Varying a nanobody against the PpiC domain of SurA

Our target was the PpiC domain of the chaperone SurA from Ralstonia nicotianae: VQEYNVAQILVPVAEDASAEQKAAARGKAESLLKQVQGGADFAKLARDSSGAPEAAQGGELGLRPIGRLPAQFANAVVDLKPGQVVDQVIESPAGFHVLKLVD

Our starting binder was this 115-residue nanobody: QVQLQESGGGLVQPGGSLRLSCAASGSIDYIDAMGWYRQPPGKQREWVATILYGGTTRYADSVKGRFAISRDNAKNTVYLQMNDLKPEDTAVYYCNAYTLFGDSWGQGTQVTVSS

Every structure and outcome you will meet here came from computation, and none from experiment. Residues are numbered sequentially along each chain, not by an antibody scheme.

The site lay mostly on the target's loops, with some helix and strand alongside. From the nanobody's CDR1, Y30 rested on target R68, L69 and P70, A33 touched P53, and D32 formed a salt bridge with R64 while sitting near the like-charged E54. From CDR2, L52 lay against P53, E54 and Q57, Y53 against R64, and T56 against Q57. From CDR3, Y98 met A52 and P53, L100 met L61, P70 and F73, and F101 met P70, S92 and P93.

All mutations were in the nanobody. Each variant was built on, and compared with, the best design up to that point, which we will call the working design.

1. Variant Y30D+R58Q behaved, in the prediction, as a compromised binder. The Y30 ring had covered target R68, L69 and P70, while R58, in CDR2, had only grazed P53, A56 and Q57. The variant could not be placed confidently on the target, so we had no new contacts to read. Aspartate might seem a natural partner for R68, but it probably offered too little nonpolar surface for this patch.

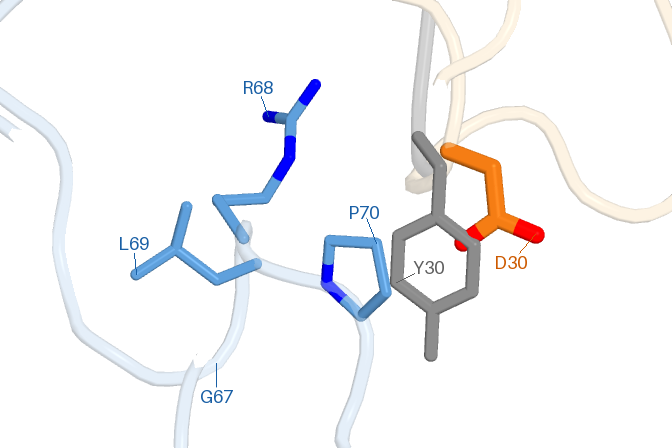
Y30D beside target R68, L69 and P70, with the old side chain in gray, the new one in orange and target residues in blue. These views use one predicted model apiece and draw its polar contacts as dashes; a bond that most other predictions lack is treated as absent in the text.

2. D32N+R58Y was predicted to be unfavorable for binding, and gave no reliable pose. Asparagine kept the size of D32 but removed its charge, which would relieve repulsion from target E54 and also forfeit the salt bridge to R64. That may have been a poor trade, although the tyrosine at the peripheral position 58 could have contributed.

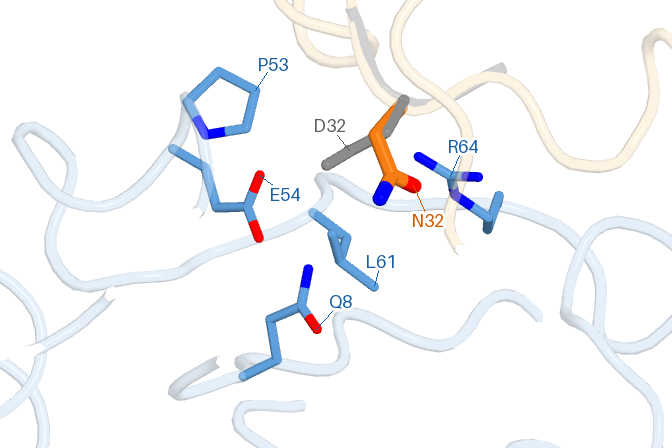
D32N with target E54, L61 and R64.

3. Applied to the working design, L52K+Y53F+L100G disfavored binding in the model. The complex became uncertain. Glycine removed the side chain that had reached target L61, P70 and F73, lysine put a charge beside P53, and phenylalanine dropped the hydroxyl from the ring against R64. Emptying a hydrophobic contact looked the costliest of these, but we could not separate them.

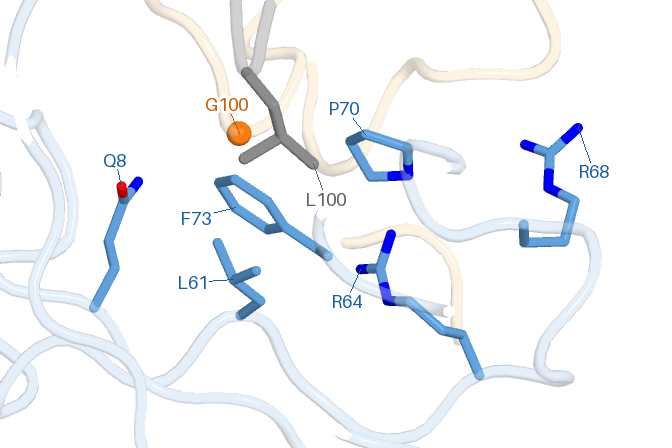
L100G with target L61, P70 and F73.

4. Relative to the working design, I28T+D29E+F101L strengthened the predicted association with the target. In CDR1, T28 brushed target R68 as isoleucine had, and the longer E29 brushed G67 as well as R68. In CDR3, L101 kept the phenylalanine's contacts with P70 and P93 but lost S92. Leucine may have fitted more easily between the prolines, though the contacts did not really explain the gain. All three mutations entered the working design.

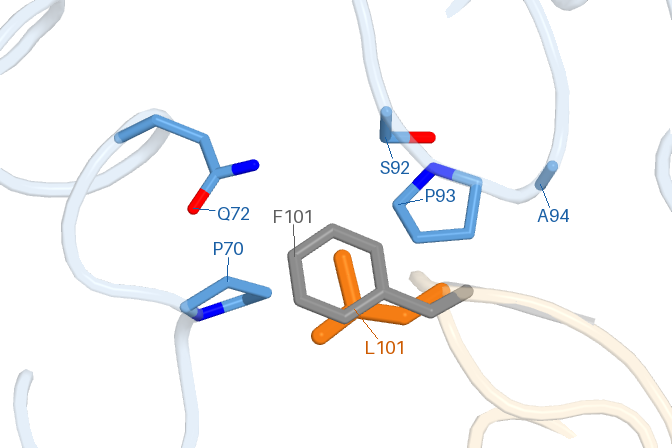
F101L with target P70, S92 and P93.

5. Variant A33L+Y53S+Y98P was modelled as a severely compromised binder, with no trustworthy placement. A33 and Y98 had both rested on target P53, and Y53 on R64 and R68. Serine and proline each took away a broad aromatic face, and proline may also have distorted the CDR3 backbone. Leucine, meanwhile, added bulk where a methyl group had already reached the target.

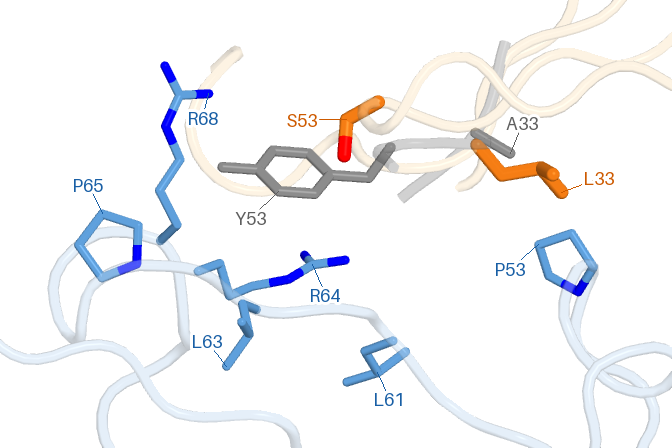
Y53S and A33L laid onto the earlier design's pose, with target P53, R64 and R68.

6. G102L+D103R was computed to be favorable for binding. G102 had only skimmed target A94, and L102 lightly touched both P93 and A94. Where D103 had made no steady contact, the long arginine donated a hydrogen bond to the backbone of target G51. The rest of CDR3 adjusted too: Y98 gained a hydrogen bond to Q8 and packing on L10, and L101 exchanged P93 for F73. The benefit may therefore have come from reseating the whole loop. We carried both mutations forward.

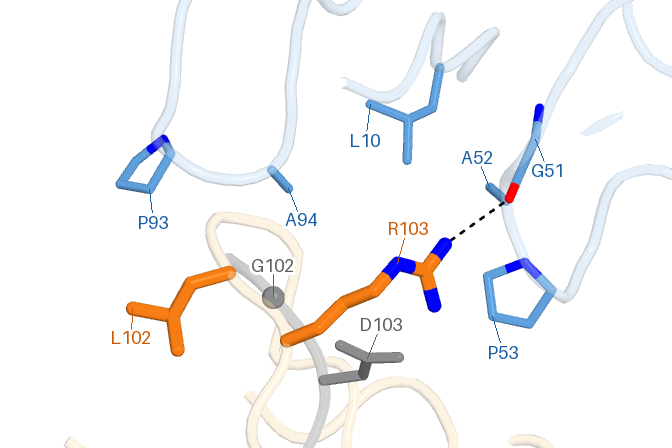
D103R and G102L with target G51, P93 and A94.

7. Applied to the working design, Y30F+G54T favored binding in the prediction. F30 covered target R68, L69 and P70 just as tyrosine had, suggesting that this packing needed no hydroxyl. In CDR2, T54 made light contact with L61 and G62, where glycine had made nothing steady. Farther away, the binder's L102 settled onto P93. We could not credit either mutation alone, and both joined the working design.

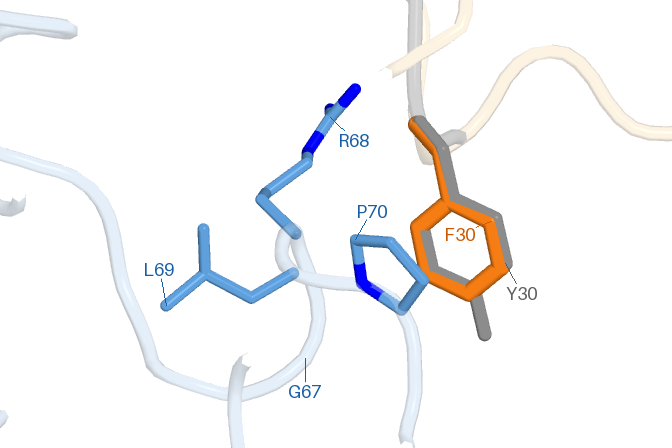
Y30F with target R68, L69 and P70.

8. Relative to the working design, D32E+Y53K greatly weakened the predicted association and left the pose unresolved. Both binder positions had engaged target R64. Glutamate kept the negative charge but extended it, perhaps out of register with R64 or toward E54. Lysine replaced a ring lying against that arginine with a positive charge that would be expected to repel it.

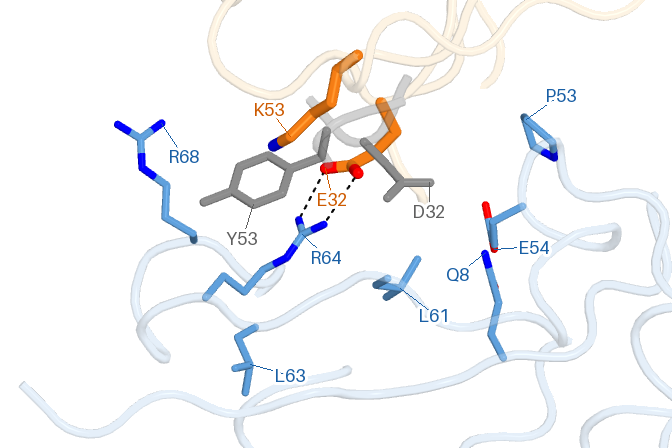
D32E and Y53K with target E54, R64 and R68.

9. Variant A33M+R103Y came out of the calculation as a compromised binder. M33 still rested on target P53. By this stage R103 had been hydrogen bonding to the backbone of target A94, and tyrosine merely packed against that residue. The binder's Y98 also lost its contact with L10. The missing hydrogen bond, or crowding by methionine near Y98, could have accounted for the decline.

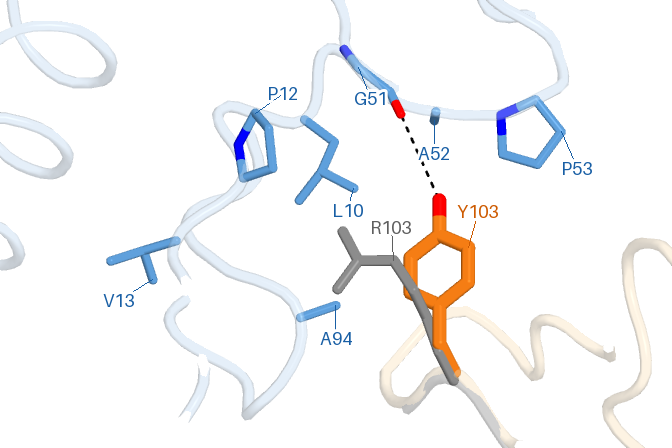
R103Y with target G51, P53 and A94.

10. F30M+T54I+Y98L was predicted to be highly unfavorable for binding, and no dependable complex emerged. Methionine replaced the flat ring on target R68, L69 and P70 with a flexible chain. Leucine might have preserved some of Y98's packing on L10 and P53, but its side chain could not hydrogen bond to Q8. Isoleucine altered only a light contact with L61 and G62. Hydrophobicity alone apparently did not suffice.

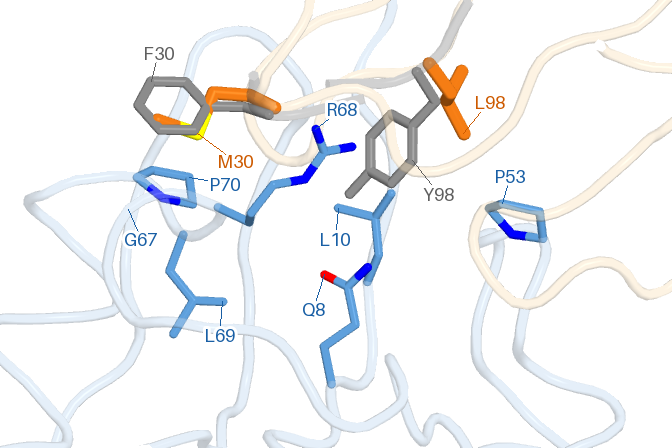
F30M and Y98L with target Q8, L10, P53, R68 and P70.

11. Applied to the working design, F30L+L100Y strongly disfavored binding in the model, which found no convincing pose. Here a ring left the patch at target R68, L69 and P70, and a ring arrived at L61, P70 and F73. Leucine may have covered too little of the first, while tyrosine may have been too large and polar for the second.

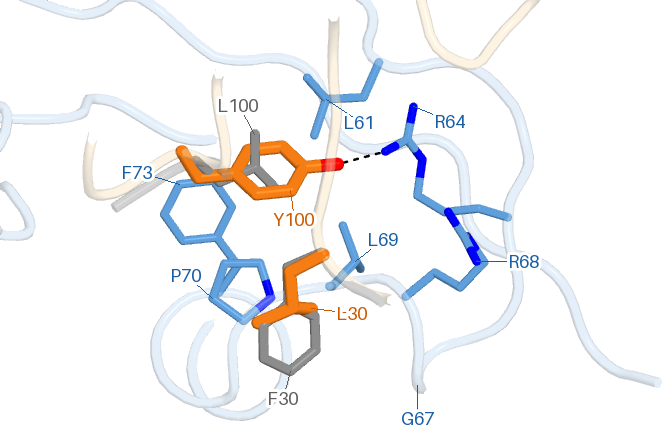
L100Y and F30L with target L61, R68, P70 and F73.

12. Relative to the working design, F30W+T50I sharply weakened the computed association. Yet W30 kept the packing on target R68, L69 and P70 and added hydrogen bonds to the backbone of G67 and L69. In CDR2, I50 pressed on P53, which threonine had only grazed, and R58 gained a hydrogen bond to the P53 backbone. Across the interface, however, Y98 lost its bond to Q8 and L102 came off P93. The bulkier residues may have shifted the nanobody at CDR3's expense, so new local contacts were a poor guide to the outcome.

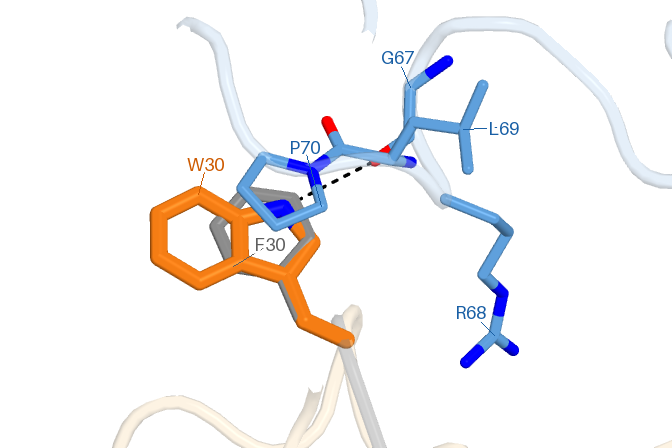
F30W with target G67, R68, L69 and P70.

13. Variant L52W+Y53I was modelled as a badly compromised binder whose position was uncertain. L52 had fitted against target P53 and E54, where tryptophan would need considerably more room. Next door, the branched isoleucine could not offer R64 the flat face that tyrosine had. Either change could have unsettled CDR2.

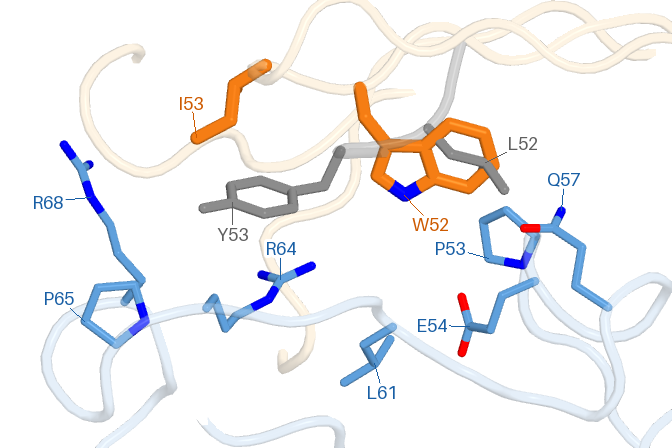
L52W and Y53I with target P53, E54 and R64.

14. F30Y+L101F was computed to be very unfavorable for binding, with no reliable pose. F30 had covered target R68, L69 and P70, and L101 by now lay against P70, F73 and S92, its backbone hydrogen bonded to that of A94. Notice that both mutations restored starting residues, which had once been compatible with a pose. Perhaps the reseated CDR3 no longer had room for phenylalanine, but the pair did not isolate that effect.

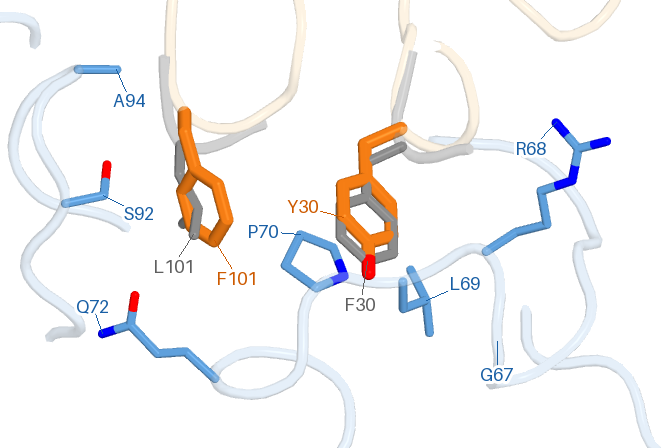
L101F and F30Y with target R68, P70, S92 and A94.

15. Applied to the working design, L52E+Y53K+Y98T heavily disfavored predicted binding, and the nanobody could not be located with confidence. Glutamate put a negative charge by target E54, and lysine a positive one by R64. Threonine retained a hydroxyl, but was probably too short to reach Q8 or to span L10 and P53 as Y98 had.

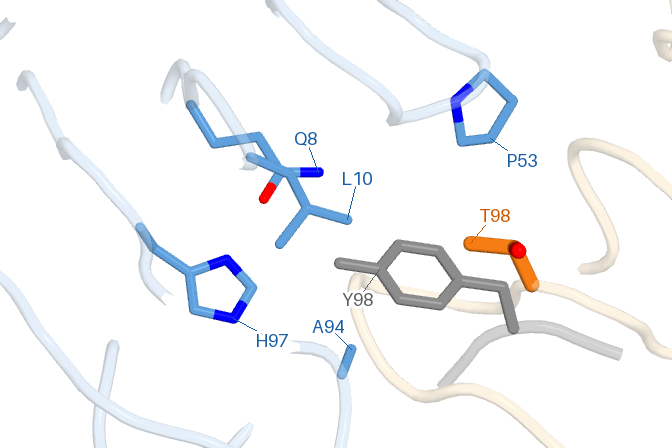
Y98T with target Q8, L10 and P53.

16. Relative to the working design, L52V+L100Y weakened the modelled association by a wide margin. No credible pose remained. Valine shortened the side chain on target P53 and E54, and tyrosine again replaced the leucine against L61, P70 and F73. A second large drop with a different partner strengthened the suspicion that tyrosine did not fit there.

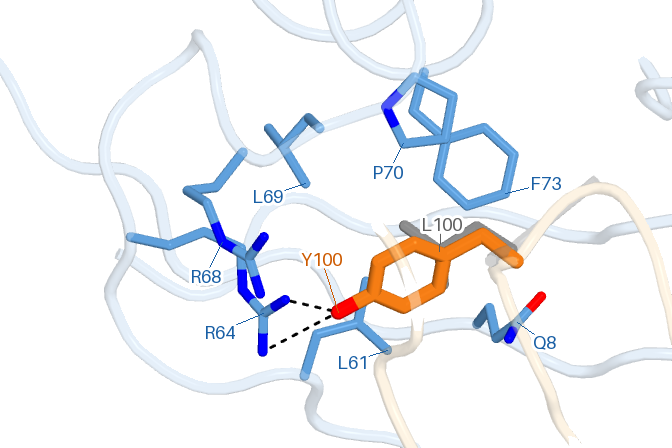
L100Y with target L61, P70 and F73.

17. Variant D32S+Y53I behaved as a seriously compromised binder in the prediction, without a settled pose. Serine could not form the salt bridge to target R64, and isoleucine removed the ring beside it. Any relief from repulsion by E54 seemingly fell short of compensating.

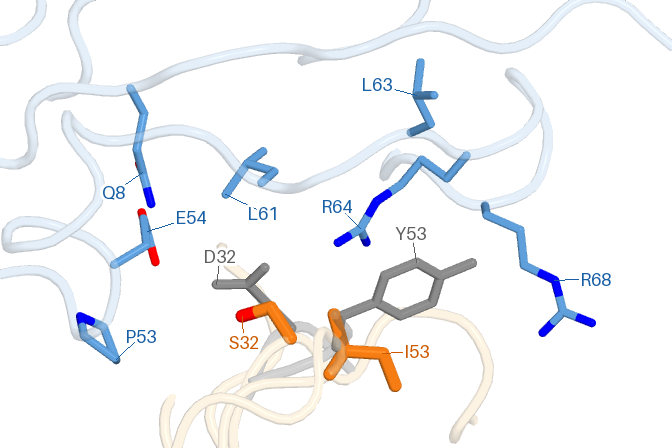
D32S and Y53I with target E54 and R64.

18. E29Q+D32F+Y53L was predicted to be strongly unfavorable for binding, and its placement was unreliable. Glutamine neutralized a marginal contact with target G67 and R68. More telling, probably, R64 lost both its acidic partner and its neighboring tyrosine, while phenylalanine put a nonpolar ring between the charges of R64 and E54.

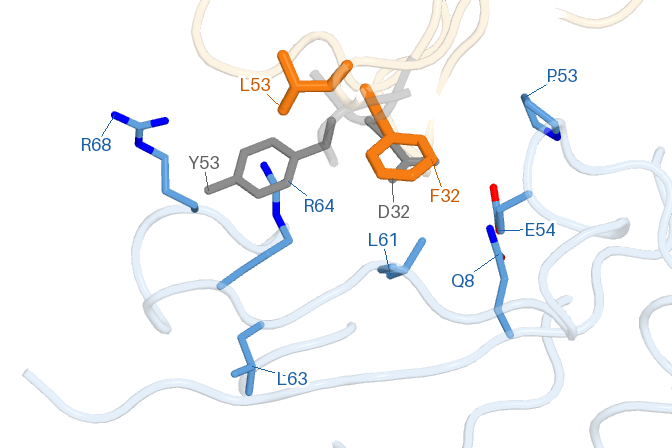
D32F and Y53L with target E54, L61 and R64.

19. Applied to the working design, F30N+L100Y+R103N greatly disfavored binding in the model and yielded no confident complex. At position 30, a small polar group replaced the ring on target R68, L69 and P70. At 103, asparagine probably lacked arginine's reach to the A94 backbone. Tyrosine at 100 once more brought extra bulk to L61, P70 and F73.

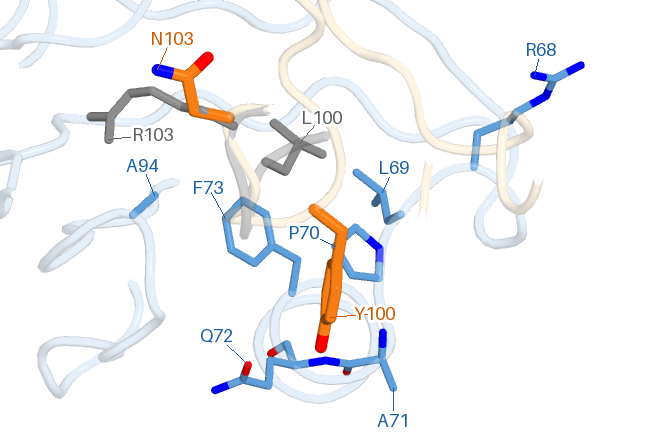
L100Y and R103N laid onto the earlier design's pose, with target P70, F73 and A94.

The best design overall was variant 7, which carried I28T+D29E+Y30F+G54T+F101L+G102L+D103R. It was predicted to be a far better binder than the starting nanobody, with moderate confidence in its interface.

Its sequence was: QVQLQESGGGLVQPGGSLRLSCAASGSTEFIDAMGWYRQPPGKQREWVATILYTGTTRYADSVKGRFAISRDNAKNTVYLQMNDLKPEDTAVYYCNAYTLLLRSWGQGTQVTVSS

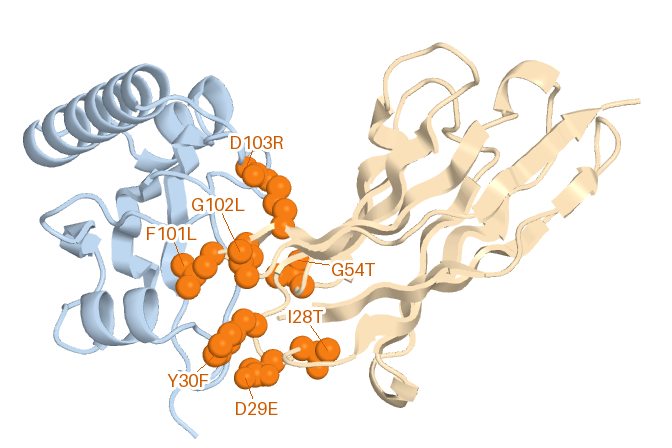
The whole final complex, with the target in pale blue, the binder in pale orange and the side chains that differ from the start as orange spheres.

So what did this target want? Because mutations always came in groups, we could only infer the preference at each position. The predictions favored a hydrophobic CDR3 built from leucines: L100 against target L61, P70 and F73, L101 against P70, F73 and S92, and L102 on P93. Flanking them, they favored residues able to hydrogen bond at a distance, with Y98 reaching Q8 while covering L10 and P53, and R103 reaching the target's backbone at A94. In CDR1 and CDR2, they favored phenylalanine at 30 over R68, L69 and P70, aspartate at 32 and tyrosine at 53 to hold R64, and a small A33 and medium-sized L52 around P53.

The predictions argued against glycine or tyrosine at binder position 100, nonaromatic residues or tryptophan at 30, added bulk at 33, and like charges facing target E54 or R64 from positions 52 and 53. Every variant that replaced D32, L52, Y53, Y98 or L100 also fared worse. What the predictions favored was keeping those residues in place and refining the positions around them.